Shaping a nanobody against an IS110 family transposase

Our target was an IS110 family transposase from Streptomyces, possibly just one domain of it. The site spanned helices, strands and loops, including the start of the chain.

Target sequence: MDVLHERCAGVDISKKDAKVCVRTPTAKRRGSFTTETTTWGSTTNQVLALRDHLLAAEVTLVVIEATSDYWKPFYYLLSEDLAVILVNARQV

The binder was a 114-residue nanobody with three binding loops, CDR1 to CDR3, and we number each chain sequentially.

Starting design: QVQLVESGGGLVQAEGSLRLSCLVSGDVDGLNSAGWYRQAPGKQREFVARITGRGRTTYADSVRGRFTISKDNSKKTLYLQMGSLQPEDTAVYYCRLIWGRDYWGQGTQVTVSS

A model of the two together, with the target as the first chain:
């Protein structure tokens, strides 16, 4: 069941860092998006800075793509202020 | 398994009030990100209100000032207090919980008569 016009960010977690992709509607064309990719560390200060970045971009849904346990700091710190869905999260 | 069951819908006169409840059952430790959505016949499902784990609330412009979202983590229940109801608020109201995965209730009908 889909909610239309959800502003999403994808987060791909690795051991070292997180790659974050935010889709933002472009002002130049209706229905078009600009995609921006940034990289964030896993320290508490870095994850909270990521939170603030996503809130400023008006992201309403965060999808964390992870294959290991490194997603946990991001999930628990982000989920206090953002809706977070986990995909491909497997225990190693 | 997580289940969401809405209640409190019904028929109400314009300018009236209703309080919707969404009981969350199953293996959840709290209500981190929860919200209400609605769908009128022939229309797309639209956002109404959301509340974060920290308690920050956000409302659709059409309901701001009239509706209040709240939660009770100990009862695992999400609420929507709807005031100053108008016929255009008529819809099926759905609760949504995002707790690692995306969960939806079955919906409760709200009908506002003039």

None of these binders was made or tested, so every structure and outcome you will meet was computed.

Round 1. Following R50L in CDR2, the binder was predicted to bind much more strongly. Arginine had rested against target T60; leucine kept that contact and added A83, probably because a compact hydrocarbon suited this patch better than a long, charged chain. Binder T52 also reached target L82, and several framework contacts shifted. This became the running best.

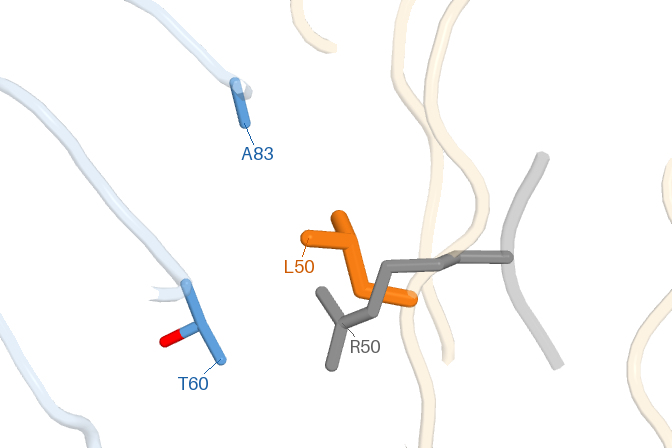
R50L beside target T60 and A83, with the old side chain gray, the new one orange and target residues blue. Only one of the repeated predictions is pictured each time, with dashes for its possible hydrogen bonds; a bond that most other predictions lack is treated as absent in the text.

Round 2. When introduced into this binder, R101Y in CDR3 had little effect on predicted binding. Arginine had only grazed target I85, whereas tyrosine lay against L86 and N88. With framework contacts both gained and lost, the extra packing brought no clear benefit, and we kept arginine.

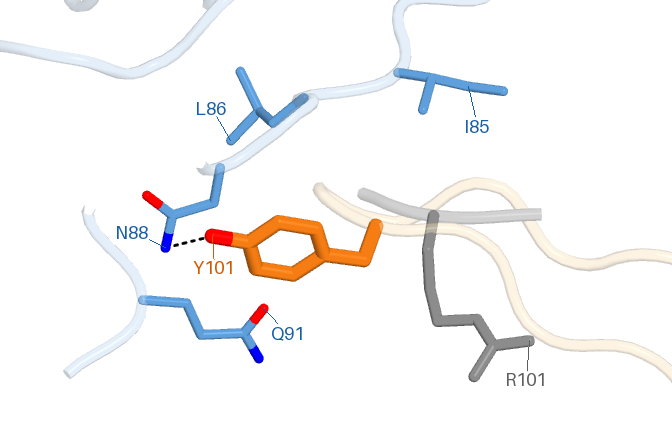
R101Y with target I85, L86, N88 and Q91.

Round 3. Relative to the running best, D102I in CDR3 was expected to bind far worse. Aspartate had sat against target I85, so isoleucine might seem a natural partner, yet no reliable complex emerged. The contacts don't explain this; perhaps aspartate helped the loop hold its shape. It stayed.

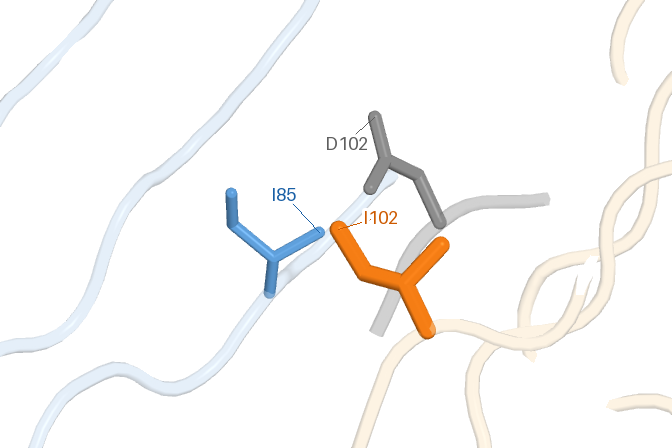
D102I with target I85.

Round 4. Following G53I in CDR2 and D102P in CDR3, predicted binding was much weaker. G53 had made a backbone hydrogen bond with target E80, and D102 had touched I85, but the variant could not be placed with confidence. Both replacements restrict the backbone, so either might have been responsible. Neither was kept.

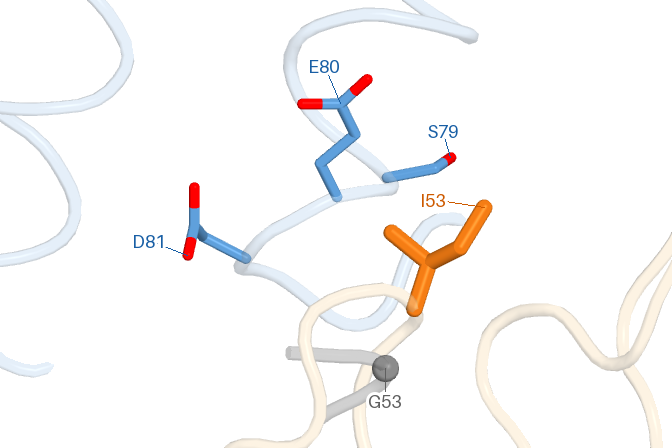
G53I with target S79, E80 and D81.

Round 5. Introduced together, T52K in CDR2 and I98L in CDR3 severely impaired predicted binding. T52 had nestled against target D81 and L82, and I98 along A83, V84 and I85. The variant found no dependable position. Lysine's length or leucine's different branching could have spoiled the fit, and we dropped both.

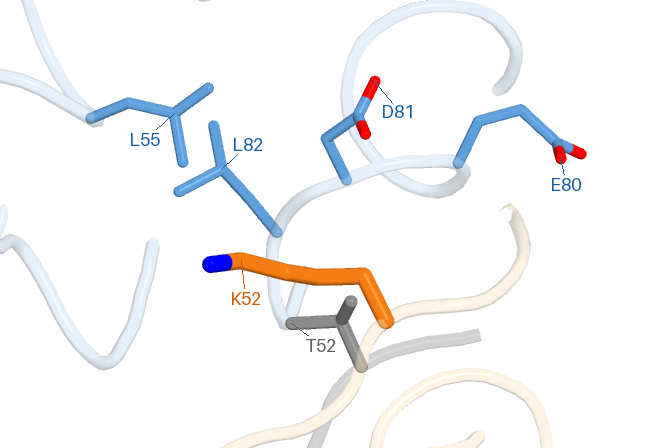
T52K with target L55, E80, D81 and L82.

Round 6. Compared with the running best, R54A in CDR2 was predicted to bind about the same. Arginine had formed salt bridges with target E80 and D81, but also lay near the target's positive R51. Alanine shed both attraction and repulsion, which may have roughly cancelled, and kept its packing and backbone bond with E80. We retained arginine.

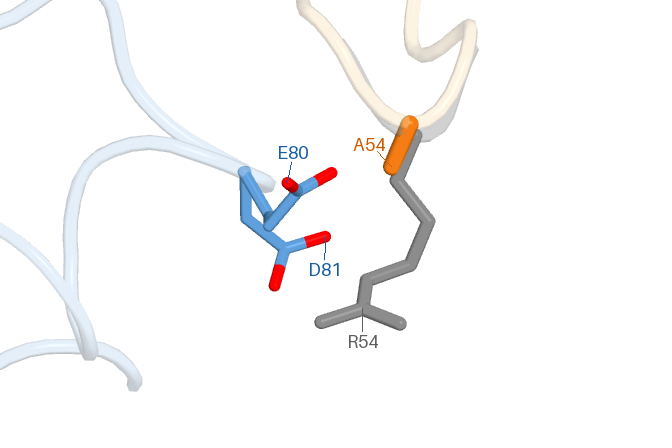
R54A with target E80 and D81.

Round 7. After R54H in CDR2 and I98T in CDR3, the binder was expected to bind much more weakly. No convincing complex formed. Histidine is a poor substitute for arginine at target E80 and D81, and threonine offers less hydrocarbon to A83 through I85. Since alanine had been tolerated at 54, we might suspect I98T, but the pair left that unresolved. Both were discarded.

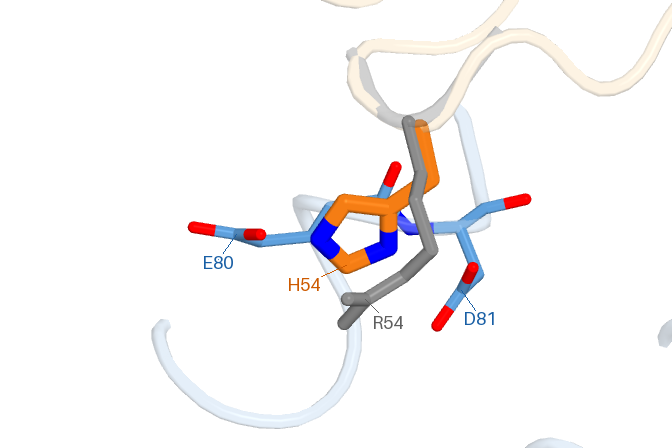
R54H laid onto the earlier design's pose, with target E80 and D81.

Round 8. In this binder, L50S in CDR2 sharply reduced predicted binding. Leucine had covered target T60 and A83, while the serine variant had no trustworthy pose. Small, polar serine presumably left that patch unfilled, so leucine remained.

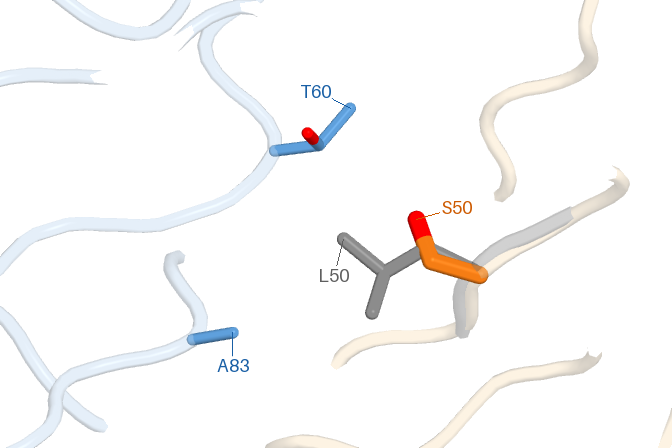
L50S laid onto the earlier design's pose, with target T60 and A83.

Round 9. Against the running best, G100P in CDR3 was modelled as binding far worse. Glycine's backbone had hydrogen-bonded to target Y75 and to the backbone of L86. Proline lost both bonds and only brushed Y75, although binder W99 picked up that residue. Proline has a rigid ring and no backbone NH, which likely disrupted the pairing. We set it aside.

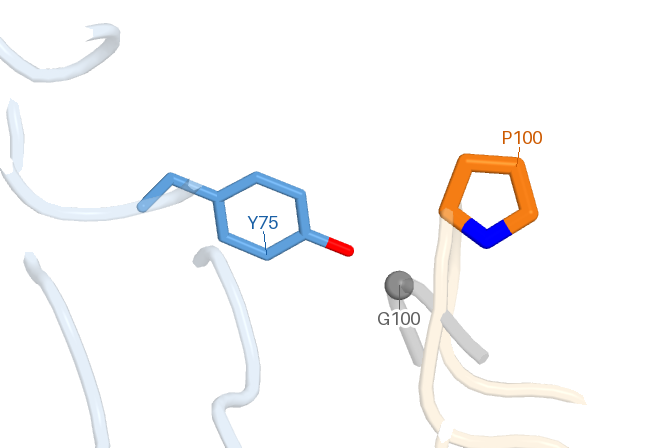
G100P with target Y75.

Round 10. Following G100K, the binder was predicted to bind about as strongly as before. Lysine preserved both of glycine's backbone bonds and added packing against target Y75 and L86. Apparently there was room for a side chain, though a flexible, charged one earned little. The running best stood.

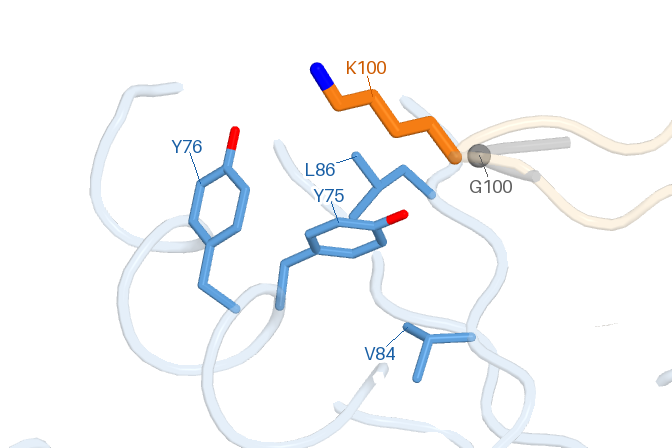
G100K with target Y75, Y76, V84 and L86.

Round 11. When introduced into CDR1, S33N greatly impaired predicted binding. Serine had sat against target A83, and with asparagine the complex could not be modelled confidently. The larger polar group probably crowded a tight spot, so we kept serine.

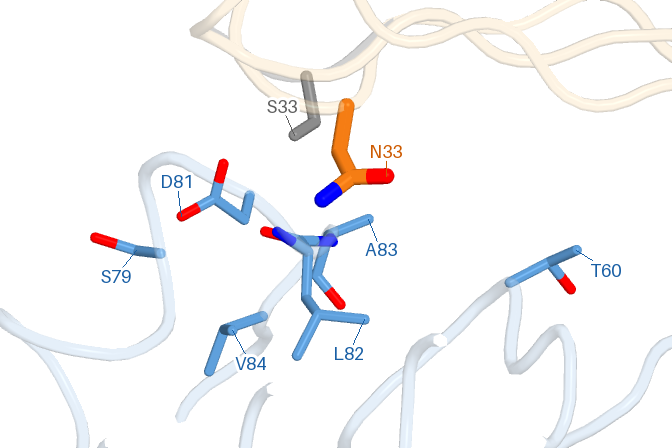
S33N laid onto the earlier design's pose, with target T60, S79 and D81 through V84.

Round 12. Relative to the running best, G100F in CDR3 was predicted to bind better. Phenylalanine retained glycine's backbone bonds to target Y75 and L86, and its ring settled against W71, Y75 and Y76. Lysine had kept those bonds too, so the gain plausibly came from meeting an aromatic cluster with an aromatic ring. We carried it forward.

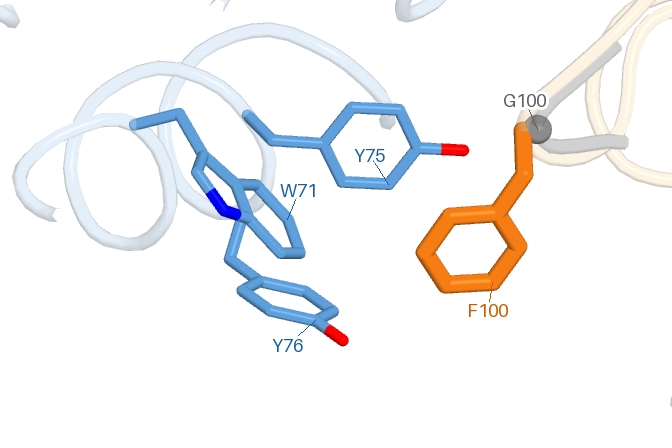
G100F with target W71, Y75 and Y76.

Round 13. With G53N in CDR2 and D102L in CDR3, expected binding fell steeply. Asparagine touched and hydrogen-bonded to target E80, but glycine's backbone-to-backbone bond was gone. Leucine met I85 as aspartate had, yet binder I98 lost I85 and F100 lost its bond to Y75. That suggests a disturbed CDR3, though we cannot blame either change alone. Neither was adopted.

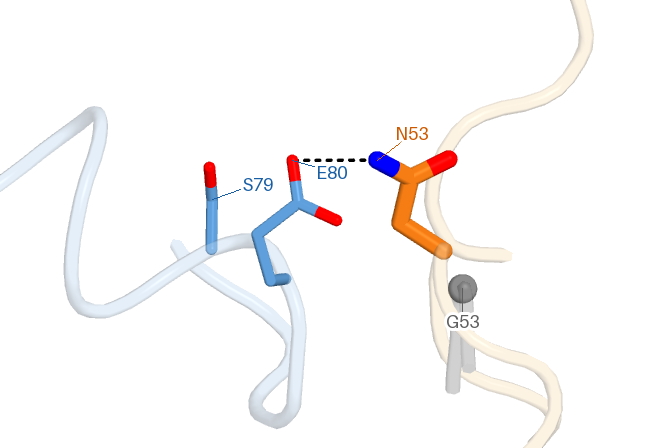
G53N with target S79 and E80.

Round 14. Introducing R96V into CDR3 impaired predicted binding. Arginine had formed a salt bridge with target E6, while valine made no lasting contact. Binder D61 now lay near E6, and G53 lost its backbone bond with E80. This acidic end of the target seemed to favor a positive partner, and arginine stayed.

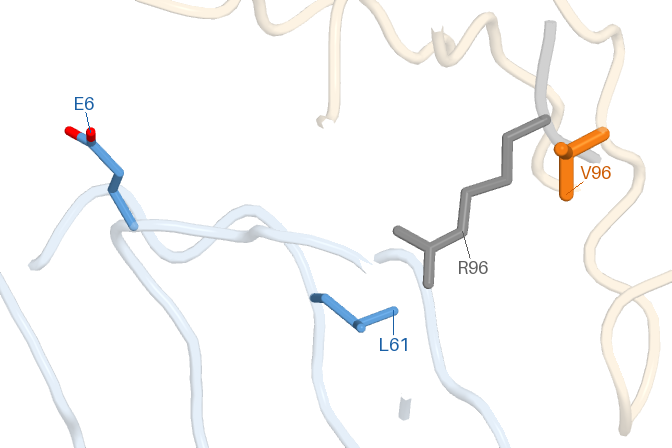
R96V with target E6 and L61.

Round 15. Compared with the running best, R56T in CDR2 was expected to bind worse. Arginine had leaned on target L55, whereas threonine held no steady contact, probably because it was too short to reach. We left arginine in place.

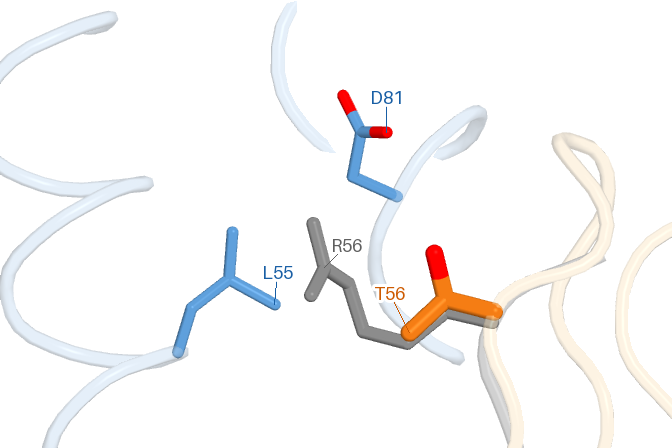
R56T with target L55 and D81.

Round 16. Following S33A in CDR1 and G53K in CDR2, the binder was predicted to bind more strongly. Alanine kept serine's contact with target A83 without a polar hydroxyl. Lysine traded glycine's backbone bond for packing and a salt bridge with E80. Elsewhere, binder R45 settled against target L4, and R96 paired with D2. Either change could have helped, and together they gave us the new running best.

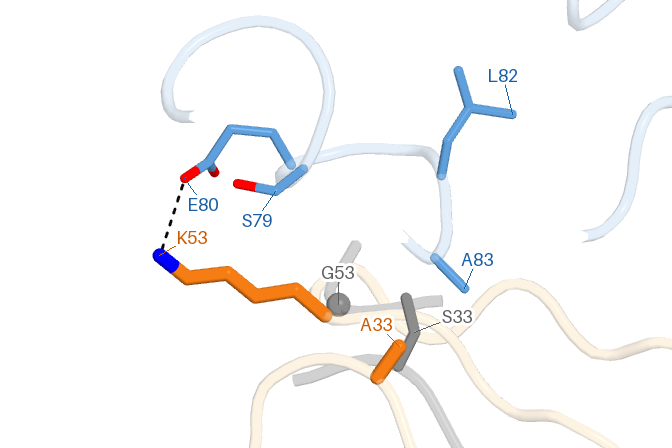
S33A and G53K with target S79, E80, L82 and A83.

Round 17. In this binder, R54F in CDR2 badly impaired predicted binding. Phenylalanine still touched target E80, but lost the backbone bond there and the salt bridges with E80 and D81, while framework contacts around L4 and H5 rearranged. Alanine had given up those bridges harmlessly in an earlier background, so the bulky ring and lost backbone bond may have mattered more. We kept arginine.

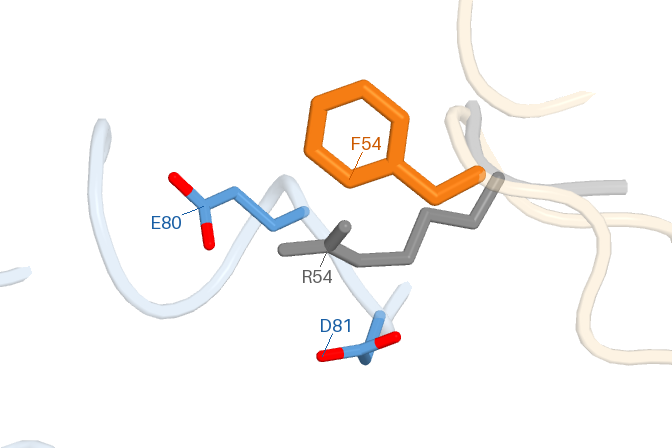
R54F with target E80 and D81.

The best design overall came from round 16 and carried S33A, R50L, G53K and G100F. It was predicted to bind far better than the starting design, with a confidently modelled interface.

Final design: QVQLVESGGGLVQAEGSLRLSCLVSGDVDGLNAAGWYRQAPGKQREFVALITKRGRTTYADSVRGRFTISKDNSKKTLYLQMGSLQPEDTAVYYCRLIWFRDYWGQGTQVTVSS

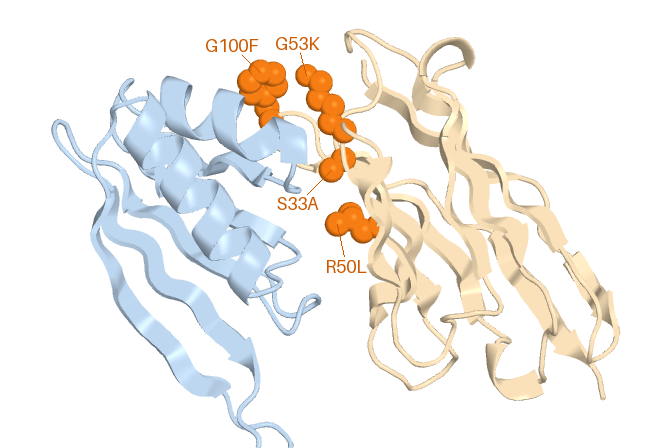
The final complex, with the target pale blue, the binder pale orange and side chains that differ from the start as orange spheres.

So what did this target want? The predictions favored an aromatic ring at binder position 100, against target W71, Y75 and Y76, with the backbone free to bond to Y75 and L86. Beside target A83, they favored leucine at 50 and a small residue at 33. Binder T52 and I98 packed on target L82 and I85 respectively, though neither was changed alone.

Around that core, the predictions favored long, positive side chains: arginine at 96 for the target's acidic N-terminal stretch, and at 56 for reach toward L55 or D81. Lysine at 53, tried only alongside S33A, and arginine at 54 faced target E80, although at 54 the backbone bond may have counted more than the charge.

The predictions argued against proline at 100, serine at 50, asparagine at 33, phenylalanine at 54, and shortening 56 or 96. They also favored leaving aspartate at 102, since every variant that replaced it fared far worse, despite its hydrophobic neighbor on the target.